# Reading a nanobody interface with a halobacterial output domain

The target is a halobacterial output domain-containing protein from Halobacterium: MTDDNHRSHSCSGRDGTRCRFTISEYDRASIGVVEAVATATDRDAGSLPPLGRVIDPDALDDLLGRGGDVEITFEYADAEVTVQGDGTVFVTGD

The binder starts as this nanobody (VHH): QVQLQESGGGLVQAGGSLRLSCAASGSLEGFVSMGWYRQAPGKQRELVAAISKDGDLDYANSVKGRFTISRDNAANTVYLQMNSLKPEDTAVYYCNVILLPSPGVYIIYWGQGTQVTVSS

The two are predicted to dock like this:
């Protein structure tokens, strides 16, 4: 099985905890965000709390049709998550 | 949904003045602040000036005393008065709006940018 659950990403920063992901090829932005956070925090996606507790997944999907002119930031699974309208996701741990 | 429209950029000689405008349309539920950022070629986007919903002001050191931000709440419009312009002020200027529509969720909208060019 080819590894396709984690799209290309990179991590950088002074402490190495900021990771950049591209989620534009996921069917739903909510799924891409959960997978990005799971990867960034080295956790199984099934072990994360429901994303819907912090943000409406349908609203998140609607924002991603706008391109790079919008970004949304929220805390999820003890990480700071920023989602840009072009499908770029940043995850910053503590 | 929010849309931002910047205007007022252009070419000006050093020592001159320009006034930038940024009009916000759409729902501003949870409004936190509006501001101006700039990006010169090959450089990172940097804060120029911001004004919060409470009227608190923040300026980059390089523009203090020369630039003034103000806001017309009735028109949802922010202005940047730029005096004593220098060639190093040359950049694309971006307006933004920061919203907090629910606890712990921030949304930032960016304008498309307006070019300011200051000739020596």
């Amino acid at each position: 099985m080819t590894d396709d659950n984690h799209r290309s990403h990179s991590c950088s920063g002074r402490d190495g905890t900021r990771c950049r992901f591209t989620i534009s090829e996921y069917d739903r932005a909510s799924i891409g965000v959960v997978e990005a956070v799971a990867t960034a925090t080295d956790r199984d996606a099934g072990s994360l709390p429901p994303l819907g507790r912090v943000i409406d997944p349908d609203a998140l999907d609607d924002l991603l049709g706008r391109g790079g002119d919008v970004e949304i930031t929220f805390e999820y699974a003890d990480a700071e998550v920023t989602v840009q309208g072009d499908g770029t996701v940043f995850v910053t741990g503590d | 949904q929010v849309q931002l429209q910047e205007s007022g950029g252009g070419l000006v000689q050093a020592g001159g003045s320009l006034r930038l405008s940024c009009a916000a349309s759409g729902s501003l539920e949870g409004f936190v602040s509006m501001g101006w950022y700039r990006q010169a070629p090959g450089k990172q986007r940097e804060l120029v000036a911001a004004i919060s919903k409470d009227g608190d002001l923040d300026y980059a050191n390089s523009v203090k005393g020369r630039f003034t931000i103000s806001r017309d709440n009735a028109a949802n419009t922010v202005y940047l008065q730029m005096n004593s312009l220098k060639p190093e002020d040359t950049a694309v200027y971006y307006c933004n709006v920061i919203l907090l529509p629910s606890p712990g969720v921030y949304i930032i909208y960016w304008g498309q940018g307006t070019q300011v060019t200051v000739s020596s």

Residues are numbered sequentially along each chain, not by an antibody scheme. All structures and binding effects described here come from computation, not experiment.

The target site comprises a strand from V70 to E75, helical residues V54, A59 and L63, and loop residues I55, R66 and D69. The starting binder lays its CDR3 loop along that strand. Backbone hydrogen bonds join binder Y106, I108 and framework W110 to target T73, E71 and D69, respectively. Binder V105 and I107 pack on target I72, I108 on E71, and Y109 on R66 and V70. Binder Q1 and V2 hydrogen-bond to target R66.

Each round alters the best design so far and is compared with it. All substitutions are in the binder.

## Round 1

How does V105L change affinity for the target? It probably lowers it. In CDR3, V105 packs on target I72, whereas leucine only grazes I55, I72, T73 and F74. Valine's compact, β-branched shape may suit this strand pairing better, and it stays.

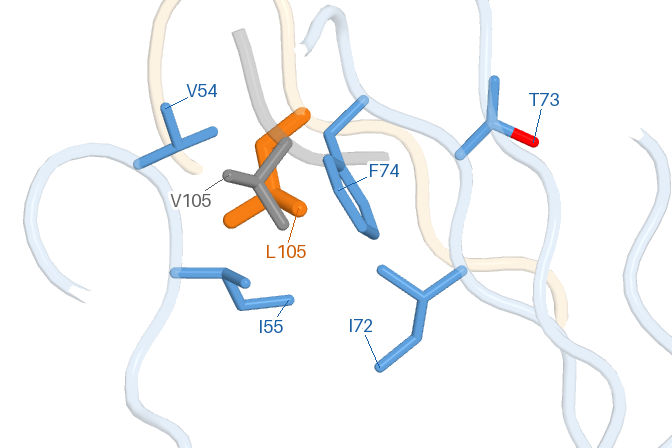
V105L near target V54, I55 and I72 to F74, with the old side chain gray, the new one orange and target residues blue. Throughout, dashed lines are the polar contacts of just the one model drawn; the description keeps to bonds found in a majority of the models.

## Round 2

What happens to binding when the binder carries Y106P? Predicted binding deteriorates sharply, and the complex can no longer be modelled with confidence. The Y106 backbone hydrogen-bonds to target T73. Proline lacks an amide hydrogen and fits strands poorly, so it probably breaks that pairing. Tyrosine is retained.

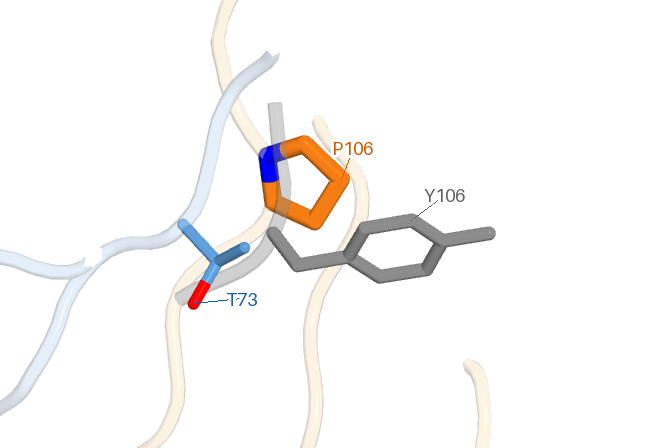
Y106P laid onto the earlier design's pose, beside target T73.

## Round 3

Would G104R/V105K disrupt binding? Yes, severely in the prediction, with no reliable placement of the binder. G104 lightly touches target T73 to E75, and V105 packs on I72. Losing glycine's flexibility or putting a charge against nonpolar surface could each be costly, but the pair cannot be separated. Both are discarded.

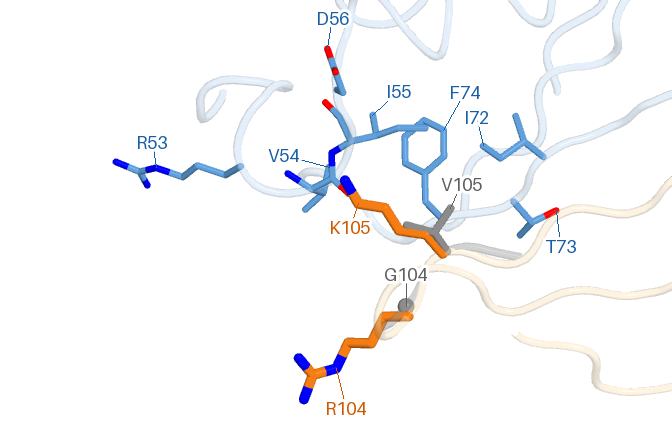
G104R/V105K laid onto the earlier pose, near target R53 to D56 and I72 to F74.

## Round 4

How does I98R/I107V affect affinity? It probably raises it. Position 98 of CDR3 has no steady target contact before or after, and V107 packs on target I72 as isoleucine does. These contacts neither explain the gain nor assign it to one substitution. The pair is carried forward in the new best design so far.

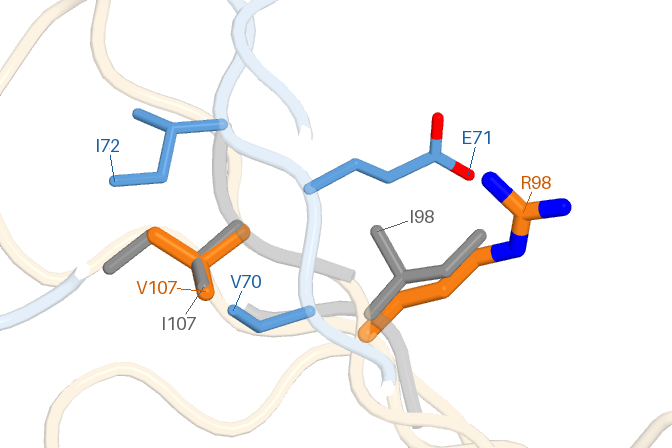
I98R/I107V, with target V70, E71 and I72.

## Round 5

What happens to binding with D54E? It probably stays level. Binder position 54 lies in CDR2, and neither acidic side chain makes steady contact with the target. Lengthening it while keeping its charge seems to matter little, and the substitution is not adopted.

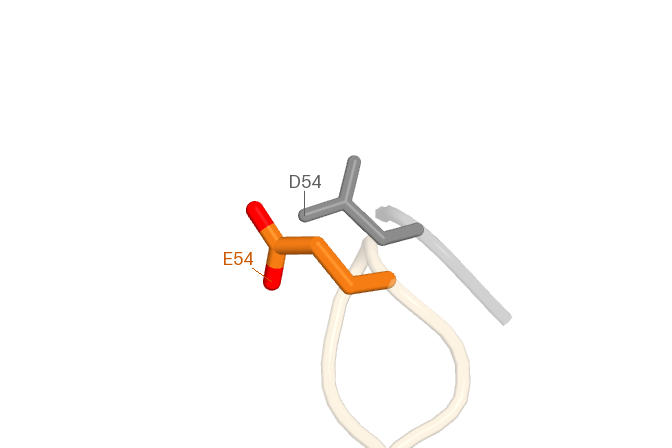
D54E, with no target residue close enough to draw.

## Round 6

Would D58N disrupt binding? No, modelled binding looks undisturbed. This CDR2 position has no steady target contact, whether charged or neutral. Elsewhere, a hydrogen bond from binder Q112 to target D69 disappears at no evident cost. The best design so far keeps D58.

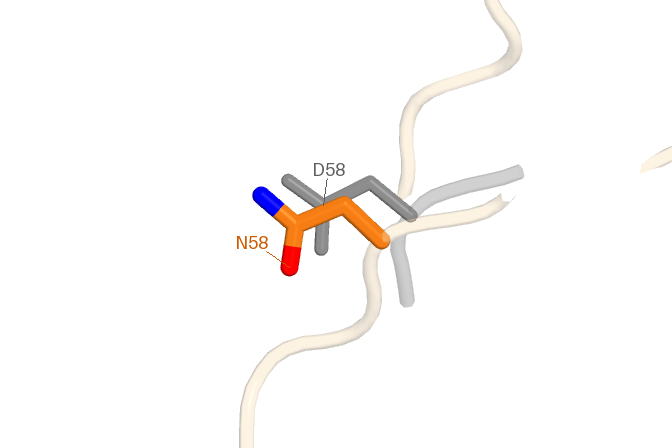
D58N, with no target residue near enough to show.

## Round 7

How does Y109V change affinity? It probably leaves it about the same. Y109 packs on target V70, while valine merely brushes D69 and V70, and binder I108 also stops packing on E71. The aromatic ring thus appears dispensable, at least when a residue that favors strands replaces it. With nothing gained, Y109 remains.

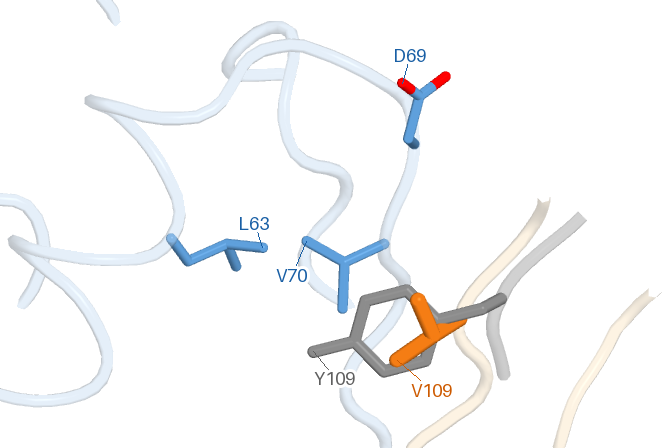
Y109V beside target L63, D69 and V70.

## Round 8

What happens to binding with G104N/Y109G? It probably deteriorates greatly. N104 keeps glycine's light contact with target T73 to E75 and also grazes V54. G109 gives up the packing on V70, but so does the tolerated valine. Extra flexibility at 109, strain at 104, or both may be responsible. Neither substitution is kept.

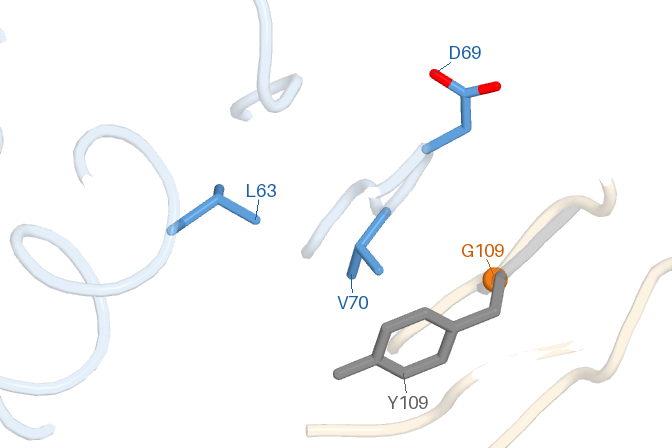
The Y109G substitution, with target L63, D69 and V70.

## Round 9

Would V105E/Y106F disrupt binding? Yes, a large loss is predicted, and the binder's position becomes uncertain. In the best design so far, V105 lightly touches a mostly nonpolar patch of target V54, I55 and I72 to F74, while Y106 pairs with T73. Phenylalanine can make the same backbone bond, so the glutamate's charge is the likelier cause, though it is not tested alone. The pair is dropped.

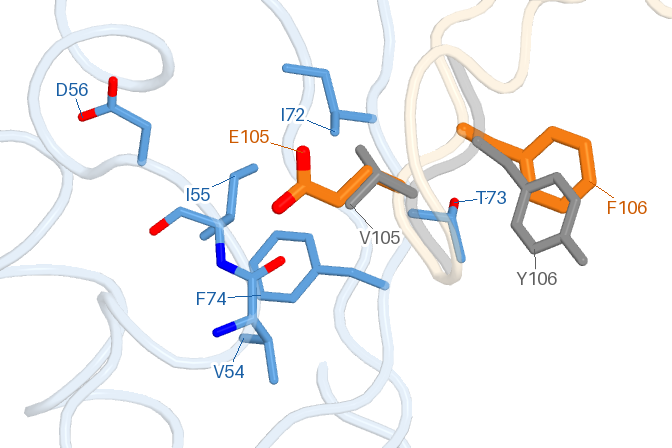
V105E/Y106F laid onto the earlier pose, near target V54 to D56 and I72 to F74.

## Round 10

How does G104A change affinity? It probably lowers it. Alanine skims target T73 to E75 just as glycine does. Binder Y106 gains packing on T73, and Q112 loses its bond to D69. A penalty for one methyl group suggests that the loop needs a backbone shape that glycine adopts most easily. G104 stays.

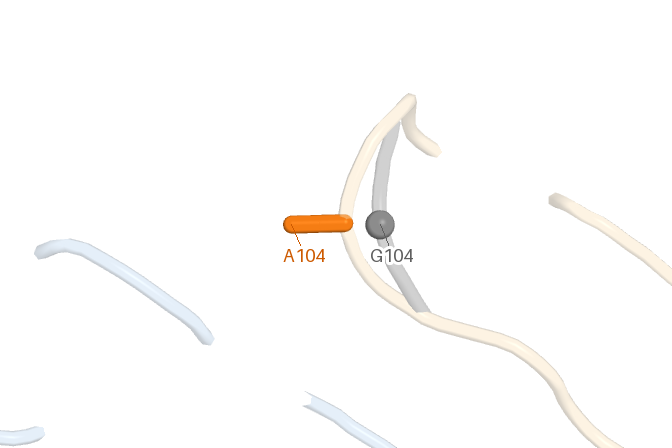
G104A, with no target residue close enough to draw.

## Round 11

What happens to binding when R98I restores the original isoleucine? It probably deteriorates. Since V107 is still present, this isolates a benefit from R98, although neither residue at 98 contacts the target steadily. The bond from binder Q112 to target D69 goes, but losing it is harmless in round 6. Arginine may attract the acidic target from a distance or support the loop's shape. It is retained.

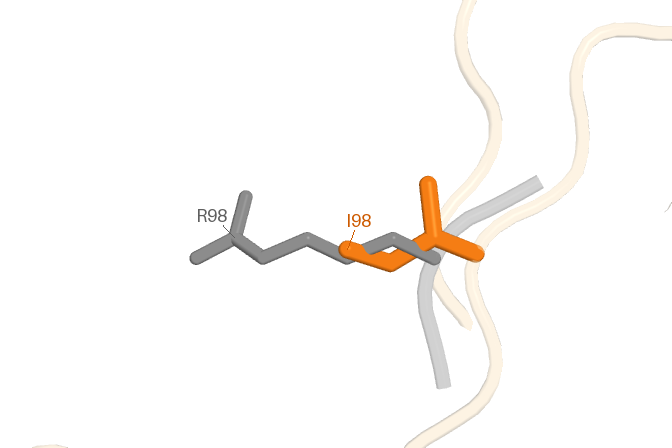
R98I, with no target residue near enough to show.

## Round 12

Would V107Q disrupt binding? Yes, predicted binding falls steeply, and no dependable pose emerges. V107 packs on target I72, as isoleucine does in the starting binder. Glutamine's polar amide probably suits that nonpolar contact poorly, so valine stays.

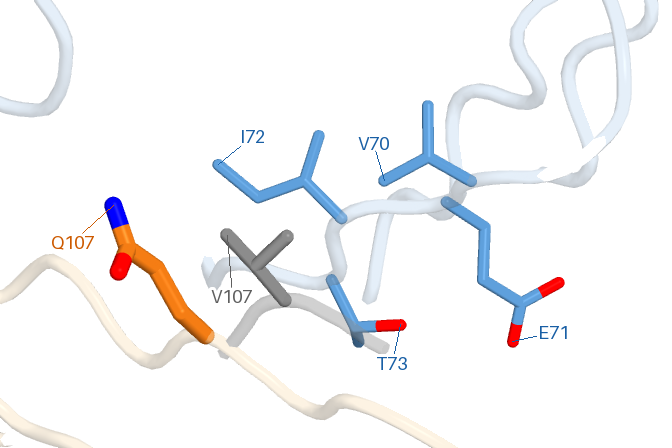
V107Q beside target V70 to T73.

## Round 13

How does I108H affect affinity? It probably lowers it. Histidine preserves both the backbone hydrogen bond and the packing with target E71, and only the bond from binder Q112 to D69 is lost. The contacts therefore explain little, though isoleucine's stronger preference for strands may matter. I108 is kept.

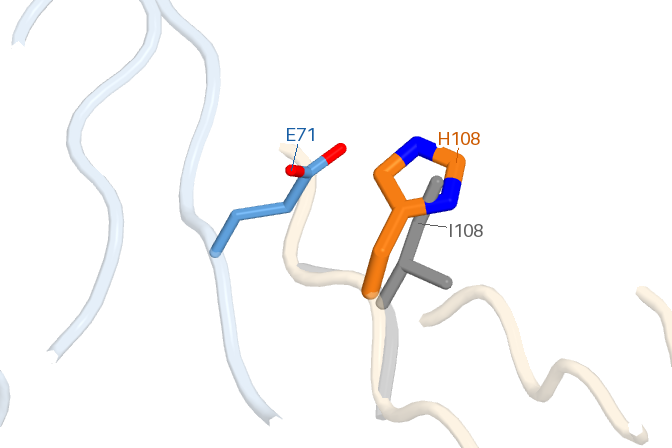
I108H beside target E71.

## Round 14

What happens to binding with G104M? It probably deteriorates sharply. Methionine packs on target E75, which glycine only brushes. That added contact seems unable to offset the cost of a side chain at this point in the loop, and glycine remains.

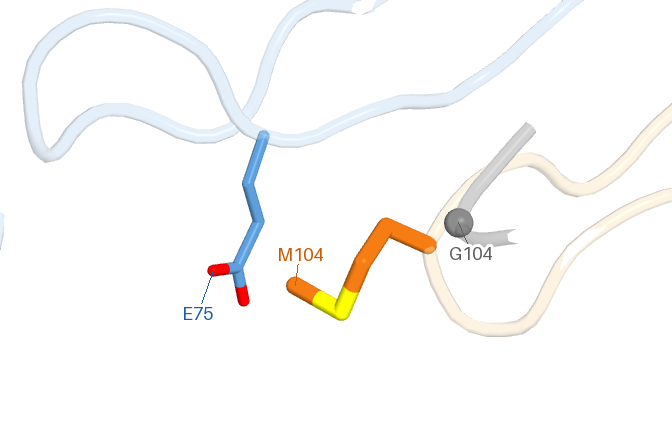
G104M beside target E75.

## Round 15

Would G104F disrupt binding? Yes, the computed loss is large. Despite its bulk, phenylalanine makes only the same glancing contacts with target T73 to E75 as glycine. As with alanine and methionine, a strained loop is a plausible reason. The substitution is discarded.

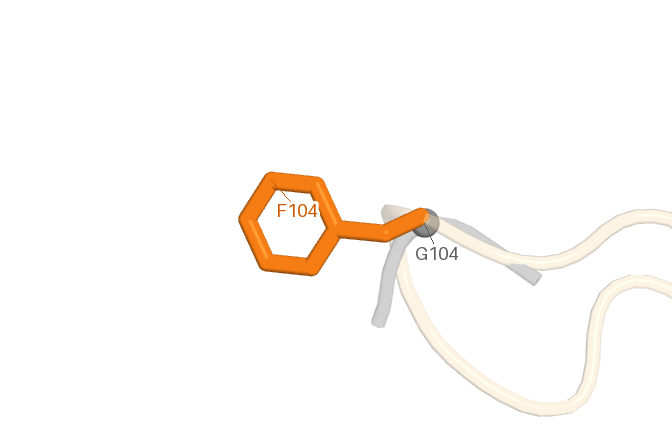
G104F, with no target residue close enough to draw.

## Round 16

How does V105R/Y109K change affinity? It probably lowers it greatly, and the modelled pose is unreliable. V105 borders the nonpolar patch around target I55 and I72, and Y109 packs on V70. Both become long, charged residues, and either could be at fault, although every variant with a charge at 105 has fared this way. Neither is adopted.

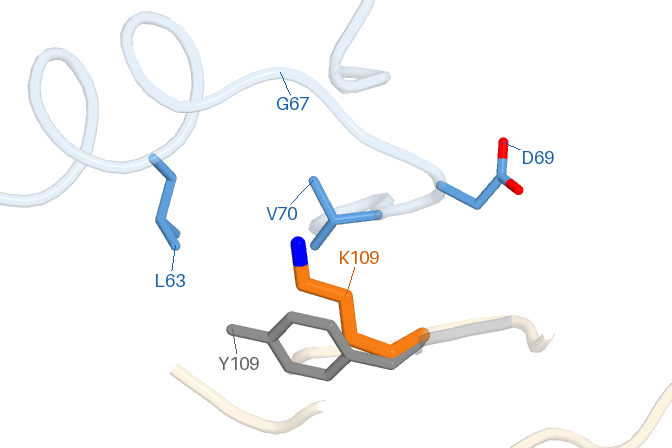
Y109K laid onto the earlier pose, near target L63, G67, D69 and V70.

## Round 17

What happens to binding with P101F? It probably improves greatly. P101 in CDR3 has no steady target contact, whereas phenylalanine packs on the helical residues A59 and L63. Binder V105 now packs on target V54 and I55, and V107 shifts from I72 to L63, while I108 and W110 lose packing on E71 and D69, respectively. The ring appears to complete a hydrophobic cluster beside the paired strands, and removing proline may help the loop settle there. This becomes the best design so far.

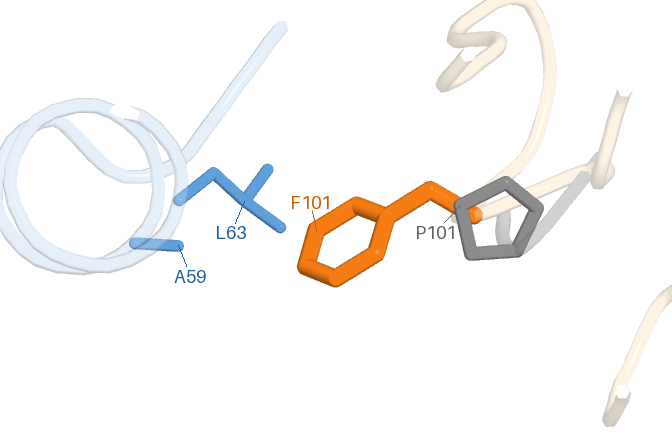
P101F with target A59 and L63.

## Round 18

Would Y106W/Y109G disrupt binding? Yes, it is predicted to weaken. Tryptophan keeps the backbone bond to target T73, while glycine replaces packing on V70 with faint contact at D69 and V70. Both variants containing G109 lose ground, consistent with a loosened strand, but tryptophan may share the blame here. Both tyrosines stay.

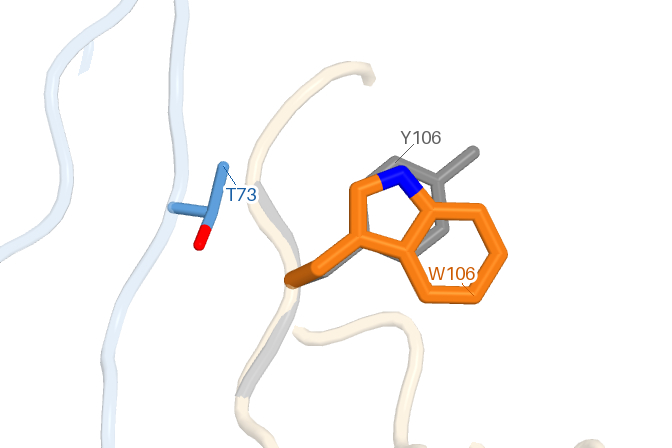
The Y106W substitution beside target T73.

## Round 19

How does F101W change affinity? It probably lowers it. Tryptophan packs on target I55 and A59 instead of A59 and L63. Binder V105 loses packing on V54 and Q1 on R66, although I108 and W110 regain theirs on E71 and D69. The larger ring seems to fit the cluster less well, so F101 is retained.

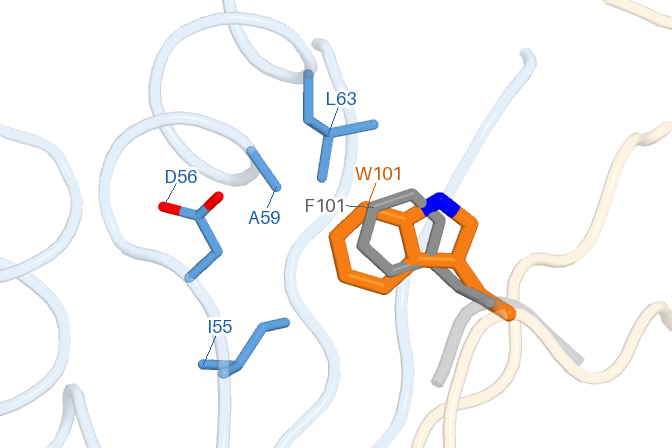
F101W near target I55, D56, A59 and L63.

## What this target wants from a binder

The best design overall comes from round 17. It carries I98R/P101F/I107V, has a confidently modelled interface and is predicted to bind far better than the starting nanobody.

Its sequence is: QVQLQESGGGLVQAGGSLRLSCAASGSLEGFVSMGWYRQAPGKQRELVAAISKDGDLDYANSVKGRFTISRDNAANTVYLQMNSLKPEDTAVYYCNVRLLFSPGVYVIYWGQGTQVTVSS

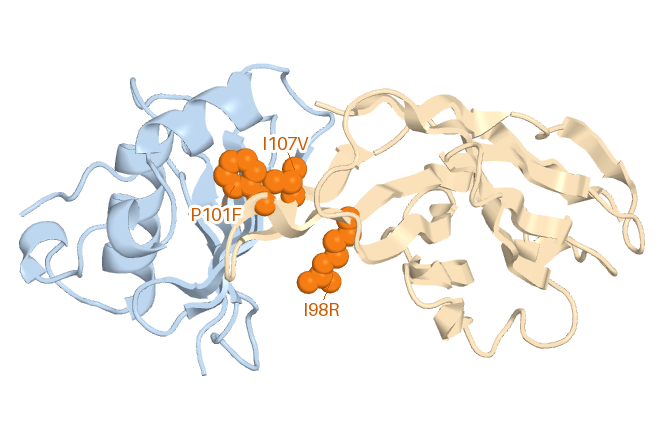
The final complex, with the target pale blue, the binder pale orange and side chains that differ from the start as orange spheres.

The predictions favor a binder strand paired with the target's, through backbone bonds from Y106, I108 and W110 to target T73, E71 and D69. Proline at 106 is best avoided, and isoleucine does better than histidine at 108. Binder Y109 packs on target V70 and can give way to valine, though variants containing glycine or lysine there fare worse. Binder Q1 adds a hydrogen bond and packing at target R66.

Beside the strand, the predictions favor well-fitted nonpolar side chains: binder F101 on target A59 and L63, V105 on V54 and I55, and V107 on L63. Bigger is not necessarily better, as tryptophan at 101 and leucine at 105 suggest. Glutamine at 107 and every combination with a charge at 105 bring large predicted losses.

Finally, the predictions favor two binder residues with little direct contact: glycine at 104, where every replacement tested alone does worse, and arginine over isoleucine at 98. The conservative CDR2 substitutions at 54 and 58 make little difference.